Client: A binder for this acyl-CoA thioesterase from an unclassified Sphingobium has to cover aromatic and aliphatic side chains that lie among polar backbone groups and charged loops. How do you bury the greasy parts without stranding the polar ones?

The target sequence is: MPFETITKVRFAHIDGASIVFYPRYFEMLNAAVEDWFALELGVDFRSMHTDRGLGVPTVQLSAEFIAPSTLGEDLTISLTPERVGRSSCTYSAVFAATGQDRLRATGTLVCMNLETQTSEPWPEDIRARMVGVLVPDM

The starting minibinder, 85 residues long, is: SHEDELAEARHRLWLENMQAMQKLQQERHKIIKKAFGLSDDDDDDDDGGKRKLSKEEYQKLMKQVWKKMEERQKKYEKEMAKLDQ

Here is the predicted structure of the unmutated complex.
Amino acid sequence: MPFETITKVRFAHIDGASIVFYPRYFEMLNAAVEDWFALELGVDFRSMHTDRGLGVPTVQLSAEFIAPSTLGEDLTISLTPERVGRSSCTYSAVFAATGQDRLRATGTLVCMNLETQTSEPWPEDIRARMVGVLVPDM
Amino acid sequence: SHEDELAEARHRLWLENMQAMQKLQQERHKIIKKAFGLSDDDDDDDDGGKRKLSKEEYQKLMKQVWKKMEERQKKYEKEMAKLDQ
Repeated sequence: MPFETITKVRFAHIDGASIVFYPRYFEMLNAAVEDWFALELGVDFRSMHTDRGLGVPTVQLSAEFIAPSTLGEDLTISLTPERVGRSSCTYSAVFAATGQDRLRATGTLVCMNLETQTSEPWPEDIRARMVGVLVPDM
Repeated sequence: SHEDELAEARHRLWLENMQAMQKLQQERHKIIKKAFGLSDDDDDDDDGGKRKLSKEEYQKLMKQVWKKMEERQKKYEKEMAKLDQ
């Protein structure tokens, strides 16, 4: 089962055309990734940053835009890890409301050493949890 | 009908704006990768340290991309407002 979280579309998210402004989707997606780490993988971003010296930036994102989202809607954001590399993770995400997909995305996260500012392998405990929730080969 | 034509026009403007914004977001991701020497492959080797951006260069490039996003959004909003006339 994919990891799911819900985000309400609020005034801060909408633009002058009364629909969600593109960068707000990226902010929502980043928050969903943080929640995924905390609630499913068992490692919140504060622990990653302060205890392990690691960051998890998004380095690639590609999206299919299906329909706009408007004020007051509840967006269900579903995250599915697709591939876990040595220092990366590729995932898919779906934003949906009222039984309709609004945006489908594929993103890539990288494990970054905050001191050296370079890619670093996932800690084995985190990698094992990521692998444990992978969708079987499709 | 006139309403169907307006709905199609609004959808095209929205899609064009979202696609333009995605390109700008991808520019930001390239800046992040360069600033921090990040690689999304599974190699142990990376050369990020050789081509890292200074803090000032990073901040300048990110501000420029954000400014482009703001300008693109204003263009989209003006075009959408014209359809409401």

Consultant: Position by position, along the binder's two helices and the loop between them. The structures and the shifts in binding are all computed, with no measurement to confirm them. Each mutant is made from the best design so far and compared with it.

Client: What does aspartate 44 to glutamate do, in the binder's loop?

Consultant: Predicted binding is about the same, so Asp44 stays. The aspartate forms a salt bridge with the target's Arg86, whereas the longer glutamate finds no lasting partner despite having the same charge. That bridge apparently contributes little.

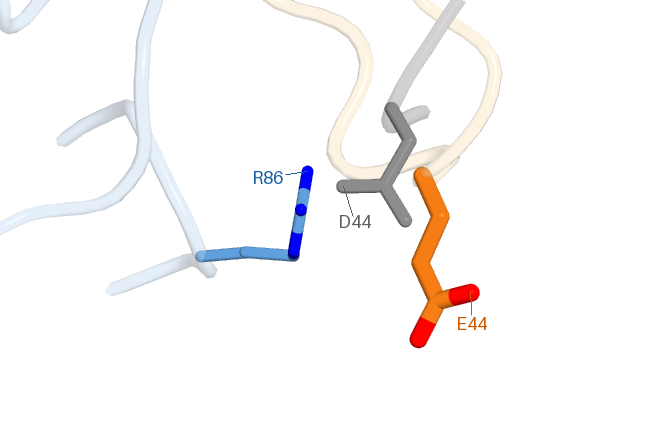
Aspartate 44 to glutamate near the target's Arg86, with the old side chain in gray, the new one in orange and the target's residues in blue. These views use one predicted model apiece and draw its polar contacts as dashes; a bond that most other predictions lack is treated as absent in the text.

Client: And lysine 52 to glutamine, also in the loop?

Consultant: Predicted affinity hardly moves, and the mutation is not kept. Lys52 hydrogen-bonds to the backbone of the target's Thr116, while glutamine makes no steady contact. The binder's Asp44 also loses its salt bridge, which suggests that both polar links are dispensable.

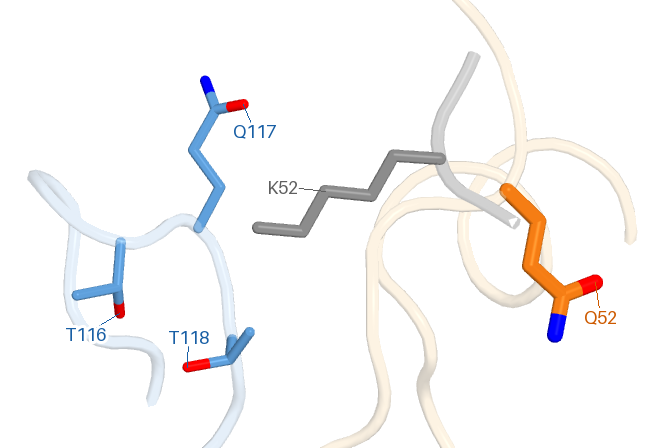
Lysine 52 to glutamine, with the target's Thr116, Gln117 and Thr118.

Client: What about leucine 38 to lysine?

Consultant: That mutant is a far poorer predicted binder, so Leu38 remains. The leucine rests its side chain on the target's Met112, but with lysine in this loop position there is no reliable bound structure to inspect. A plausible cause is the cost of bringing a charge against a nonpolar patch.

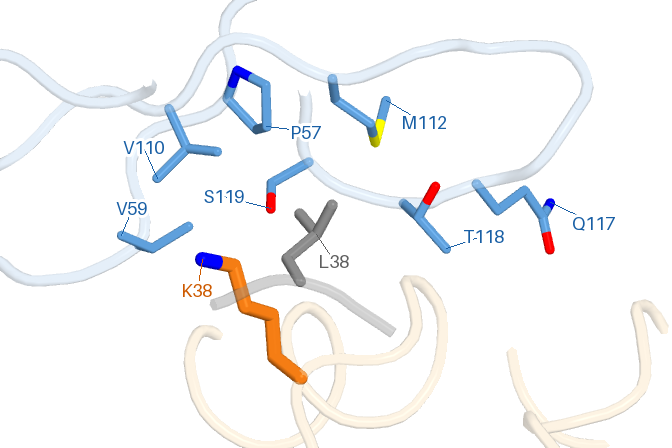
Leucine 38 to lysine, among target residues including Val59, Val110 and Met112.

Client: In the first helix, how does glutamine 22 to leucine fare?

Consultant: Predicted binding is stronger, and this becomes the best design so far. Gln22 lies against the target's Ser62, Ala63 and Phe65 and hydrogen-bonds to the Ala63 backbone. Leucine gives up that bond, keeps Ala63 and Phe65, and reaches Leu61 on the same strand. Covering this nonpolar surface seems to be worth more than the hydrogen bond.

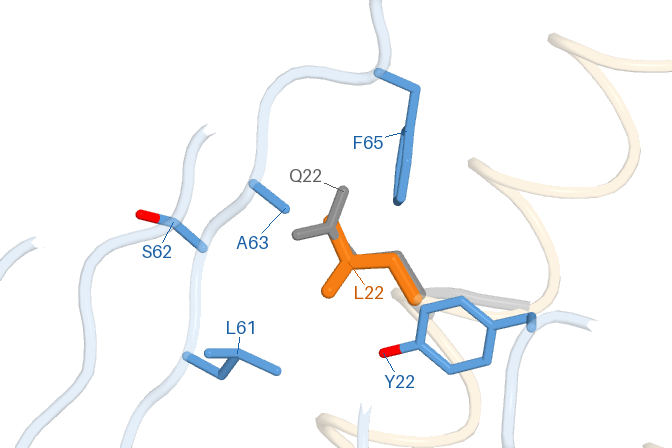
Glutamine 22 to leucine, beside the target's Leu61, Ser62, Ala63 and Phe65.

Client: What happens with tryptophan 14 to tyrosine?

Consultant: Predicted affinity decreases, and Trp14 is retained. From the first helix, its broad indole spans the target's Ile19, Phe65, Ile66, Ala67 and Pro68. Tyrosine reaches only Ala67 and Pro68, so the smaller ring probably leaves too much of this patch uncovered.

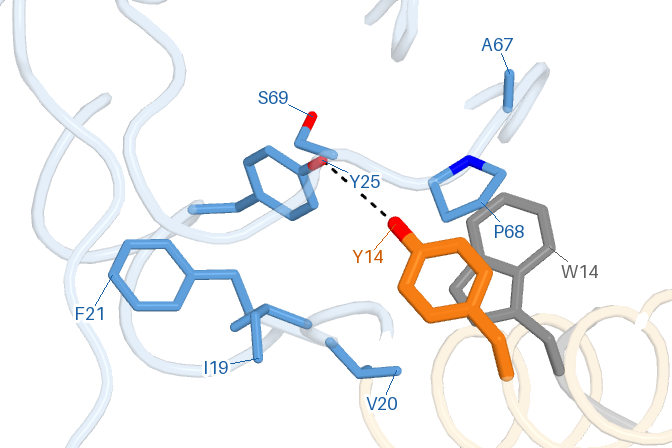
Tryptophan 14 to tyrosine, with target residues including Ile19, Ala67 and Pro68.

Client: And serine 39 to proline, in the loop?

Consultant: The mutant is expected to bind about as well, so Ser39 stays. Serine has no steady partner here, while proline touches the target's Ser119, and the binder's Lys33 gains a hydrogen bond to the backbone of the target's Val59. These added contacts bring no evident benefit.

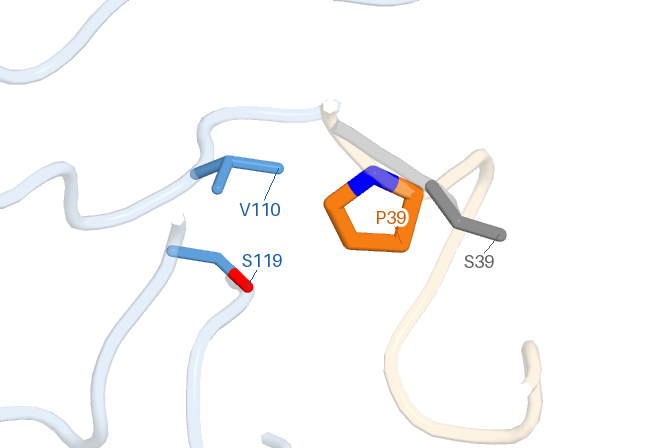
Serine 39 to proline, near the target's Val110 and Ser119.

Client: What does glutamine 25 to leucine give?

Consultant: It is predicted to destabilize the complex and is dropped. Either side chain, projecting from the first helix, lies against the target's Tyr22 and Phe26. With leucine, however, the binder's Leu22 loses the target's Leu61, and the binder's His29 loses the target's Phe26. Leucine may fit this spot less well and unsettle its neighbours.

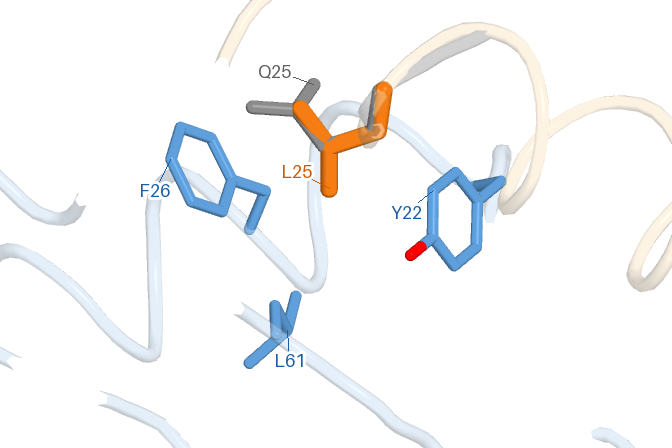
Glutamine 25 to leucine, with the target's Tyr22, Phe26 and Leu61.

Client: In the second helix, what about tyrosine 76 to phenylalanine?

Consultant: Predicted affinity increases, so Phe76 is carried forward with Leu22. Both rings sit on the target's Ala17 and Ile19, and the binder's Met80 now meets that alanine too. Removing the hydroxyl may spare a polar group from nonpolar surroundings and let the helix settle more snugly.

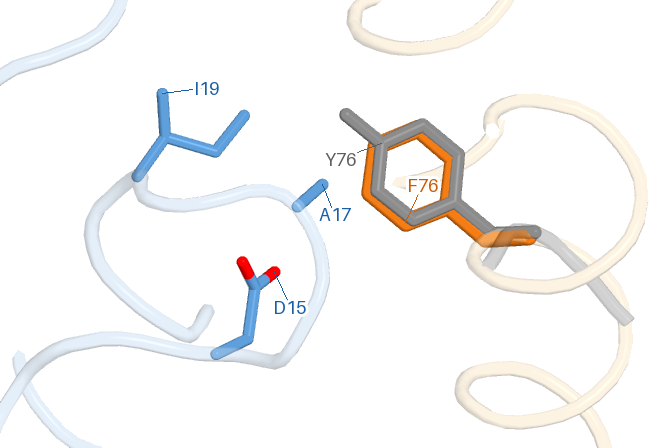
Tyrosine 76 to phenylalanine, beside the target's Asp15, Ala17 and Ile19.

Client: With Phe76 in the binder, how does glutamine 25 to leucine come out?

Consultant: Predicted binding is much weaker, and Gln25 stays. Leucine again keeps the contacts with the target's Tyr22 and Phe26, and the binder's Leu22 again loses the target's Leu61. A new contact between the binder's Asp42 and the target's Gly85 does not make up for the change. The contacts don't explain why the penalty is larger this time.

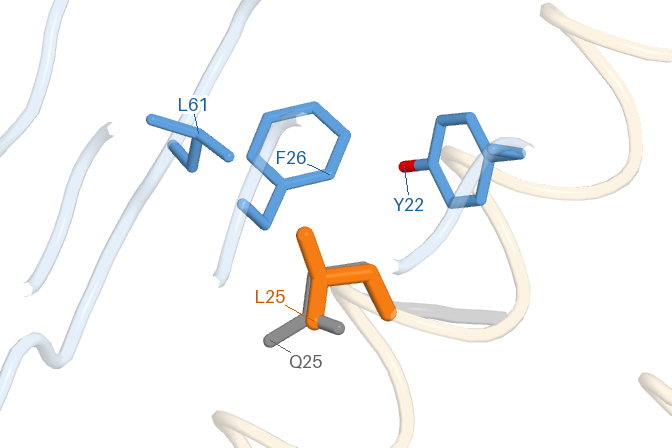
Glutamine 25 to leucine in the Phe76 binder, with the target's Tyr22, Phe26 and Leu61.

Client: What about aspartate 43 to serine?

Consultant: Predicted affinity is essentially unchanged, so Asp43 remains. Neither residue makes a lasting contact with the target from this loop position, which presumably makes its charge unimportant.

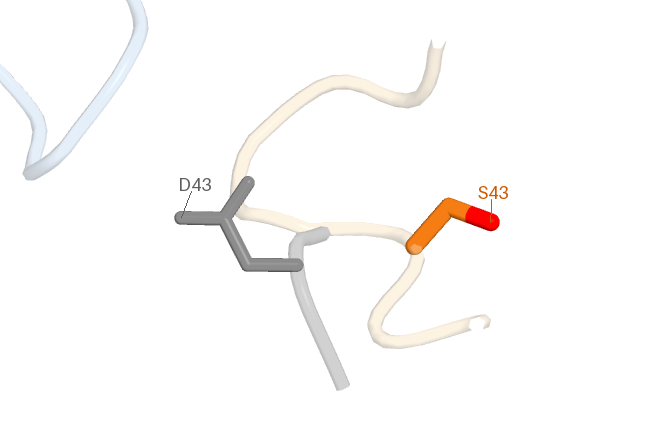
Aspartate 43 to serine, with the old binder laid onto the new pose and no target residue close enough to draw.

Client: And histidine 29 to tryptophan, in the first helix?

Consultant: It is neither a better nor a poorer predicted binder, and it is set aside. His29 contacts the target's Phe26, Thr58, Val59 and Leu61. Tryptophan keeps those and adds Gln60 and a hydrogen bond to the Thr58 backbone, while the binder's Met69 reaches the target's Tyr22. Perhaps accommodating the large ring offsets these gains.

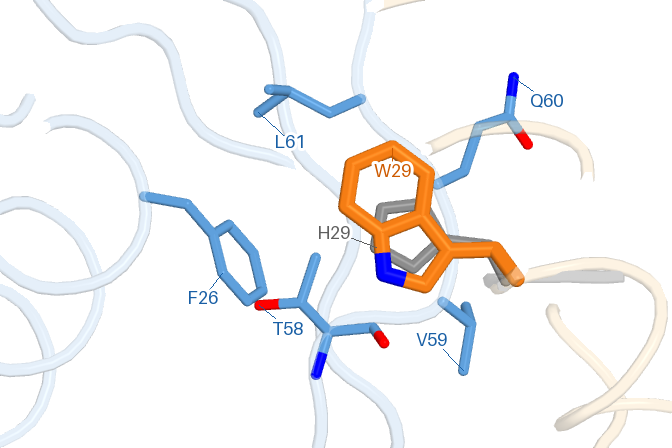
Histidine 29 to tryptophan, against the target's Phe26 and Thr58 through Leu61.

Client: How does methionine 21 to isoleucine do?

Consultant: This mutant is expected to be a weaker binder, so Met21 is kept. Methionine leans on the target's Tyr22. Isoleucine touches Pro23 as well, but the binder's neighbouring Leu22 loses the target's Leu61. Branching close to the backbone may suit this part of the first helix less well than a flexible chain.

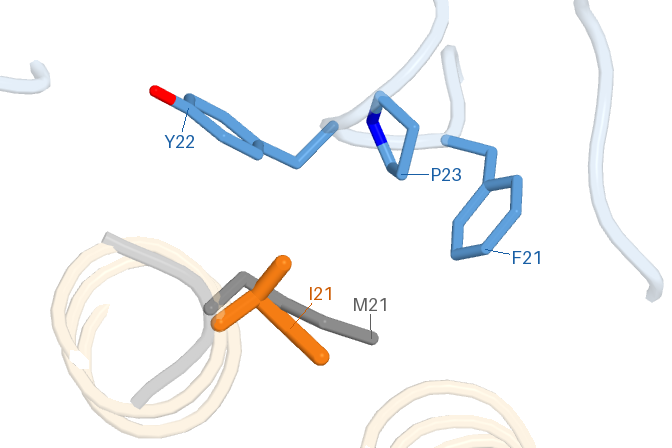
Methionine 21 to isoleucine, near the target's Phe21, Tyr22 and Pro23.

Client: What comes of serine 39 to alanine?

Consultant: There is no real change in predicted binding, and serine stays. In the best design so far, Ser39 only grazes the target's Val110, and alanine just brushes Val110 and Ser87. Together with the proline mutant, this suggests that the side chain matters little here.

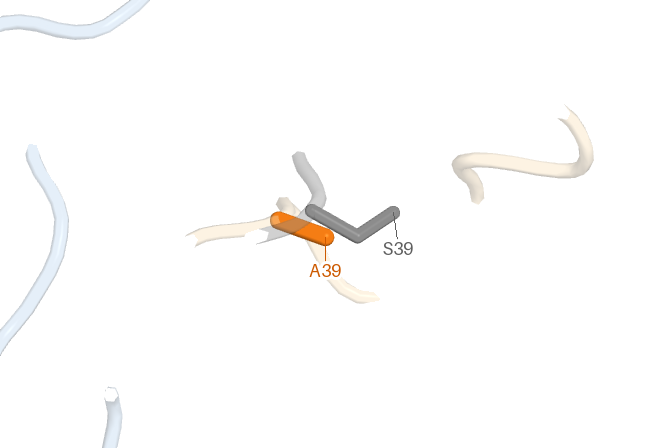
Serine 39 to alanine, with no target residue near enough to be shown.

Client: And methionine 18 to arginine?

Consultant: Predicted affinity decreases sharply, so Met18 remains. From the first helix, methionine nestles among the target's Tyr22, Tyr25 and Phe65. The arginine mutant has no dependable pose, so its contacts can't be described. Its charged group probably cannot shed water cheaply enough to occupy that aromatic pocket.

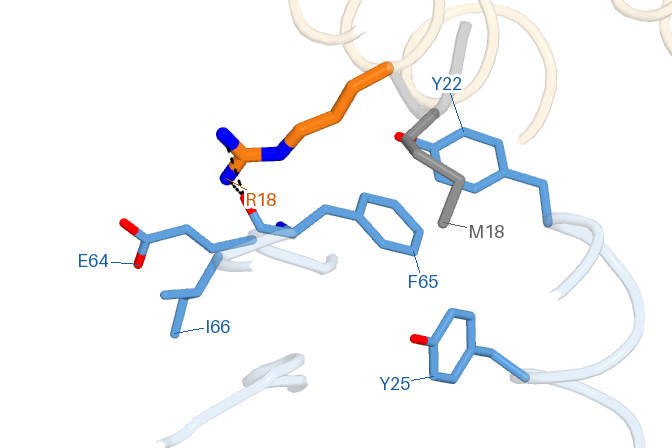
Methionine 18 to arginine, among target residues including Tyr22, Tyr25 and Phe65.

Client: What does leucine 38 to isoleucine do?

Consultant: The predicted stability of the complex is about the same, and Leu38 is retained. Leucine now touches the target's Met112, Thr118 and Ser119, whereas isoleucine shifts to Val110. Set beside the lysine result, this implies that nonpolar character matters more here than the exact partners.

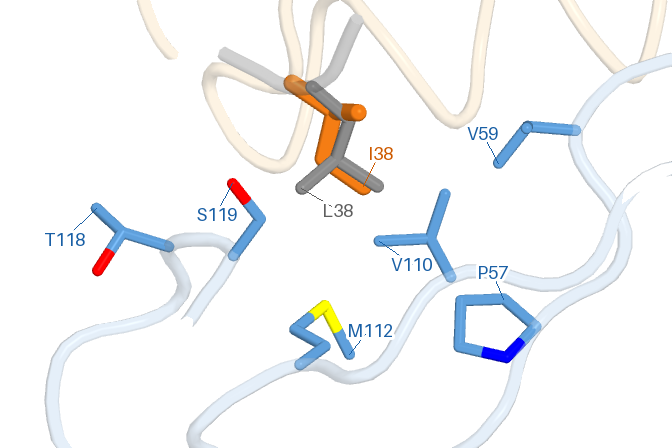
Leucine 38 to isoleucine, with the target's Val110, Met112, Thr118 and Ser119.

Client: How about glutamine 25 to methionine?

Consultant: It is a poorer predicted binder and is not carried forward. Methionine meets the target's Tyr22 and Phe26 just as glutamine does, so the contacts offer no explanation. Since methionine is unbranched, leucine's branching cannot account for all the results here. Both replacements remove the amide, which suggests that this position favors some polarity.

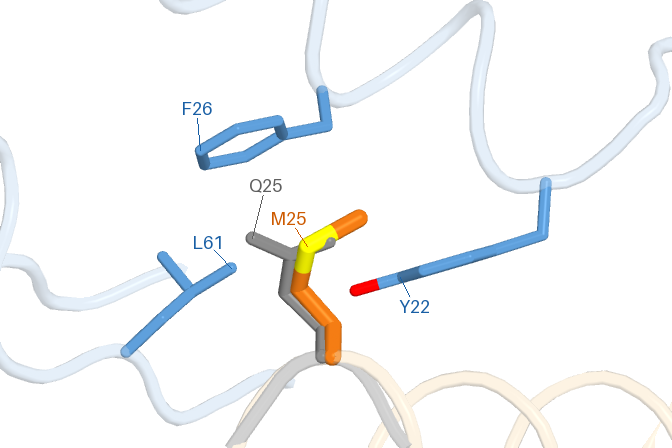
Glutamine 25 to methionine, beside the target's Tyr22, Phe26 and Leu61.

Client: And histidine 29 to leucine?

Consultant: That mutation is predicted to stabilize the complex, and it joins Leu22 and Phe76 in the best design so far. Leucine keeps histidine's contacts with the target's Thr58, Val59 and Leu61 and trades Phe26 for Gln60. An aliphatic side chain may fit this strand better than the rigid, nitrogen-containing rings of histidine and tryptophan.

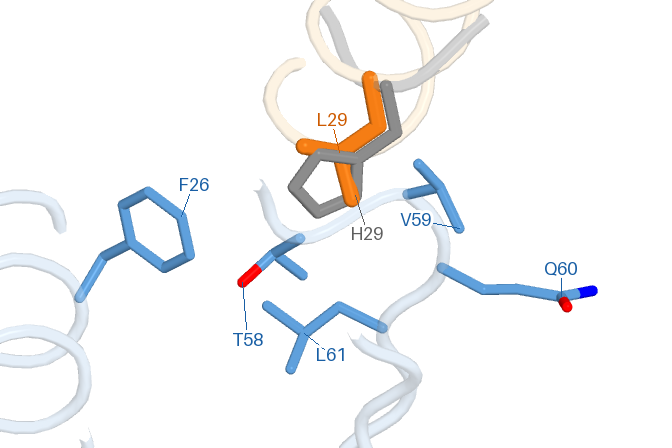
Histidine 29 to leucine, with the target's Phe26, Thr58, Val59, Gln60 and Leu61.

Client: From there, what about leucine 29 to methionine?

Consultant: Predicted affinity holds roughly level, so Leu29 stays. Methionine covers the same stretch of strand and adds the target's Phe26, while the binder's Leu38 loses the target's Val59. This fits a preference for a medium-sized, nonaromatic, hydrophobic residue.

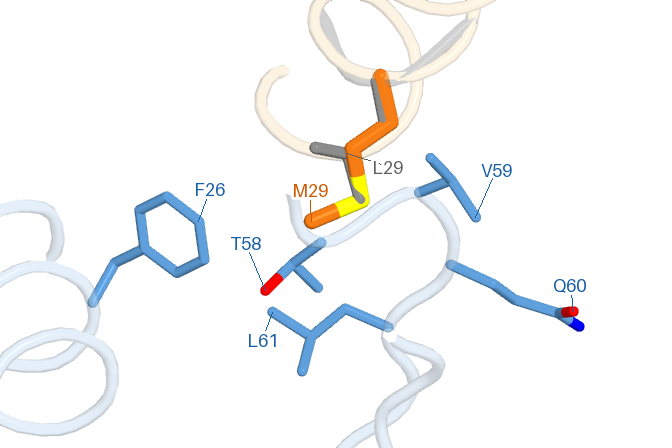
Leucine 29 to methionine, against the target's Phe26 and Thr58 through Leu61.

Client: What happens with glycine 37 to valine, in the loop?

Consultant: It is a comparable predicted binder, and Gly37 is kept. Glycine only skims the target's Gln117 and Ser119. Valine forms backbone-to-backbone hydrogen bonds with both and touches Thr118, and the binder's Asp41 gains contact with the target's Arg86. The new bonds may do little more than replace bonds to water.

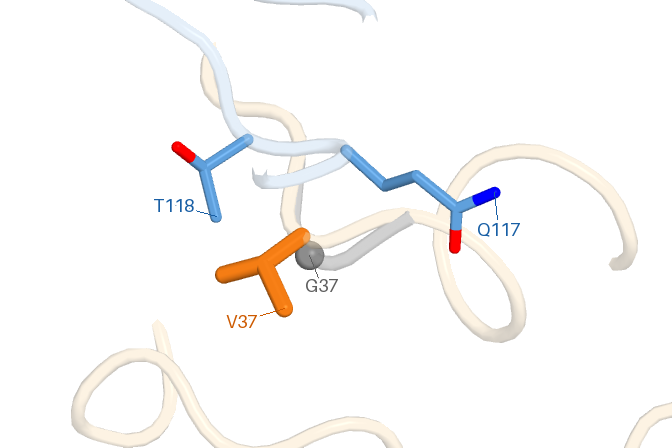
Glycine 37 to valine, near the target's Gln117 and Thr118.

Client: Which design comes out best overall?

Consultant: The one combining glutamine 22 to leucine, tyrosine 76 to phenylalanine and histidine 29 to leucine. Its predicted binding is far stronger than the starting design's, and its interface is modelled with confidence.

Its sequence is: SHEDELAEARHRLWLENMQAMLKLQQERLKIIKKAFGLSDDDDDDDDGGKRKLSKEEYQKLMKQVWKKMEERQKKFEKEMAKLDQ

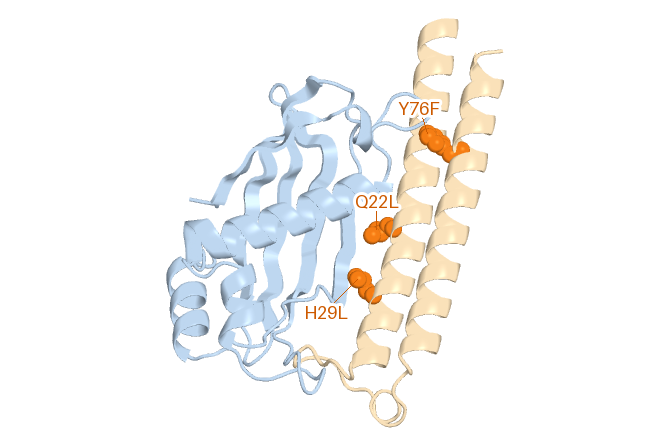
The whole final complex, with the target in pale blue, the binder in pale orange and the side chains that differ from the start as orange spheres.

Client: So what does this target want from a binder?

Consultant: The predictions favor a largely nonpolar face on the first helix. That means a broad aromatic at binder position 14, methionine at 18 among the target's aromatic rings, and a flexible methionine at 21. Along the target's strand from Thr58 to Phe65, they favor leucine at binder position 22 and leucine or methionine at 29. Position 25 is the exception, where glutamine is preferred to either hydrophobic replacement.

On the second helix, they favor phenylalanine at 76 over the target's Ala17 and Ile19. The binder's Trp66 and Gln73 also sit at the interface, though no mutant tests them. In the loop, position 38 suits leucine or isoleucine, while the other mutations tried there make little difference.

The predictions argue against a positive charge at binder positions 18 or 38, a smaller ring at 14, and isoleucine at 21. They also caution against choosing a mutation just because it adds contacts, since several mutants gain hydrogen bonds without any clear rise in predicted affinity.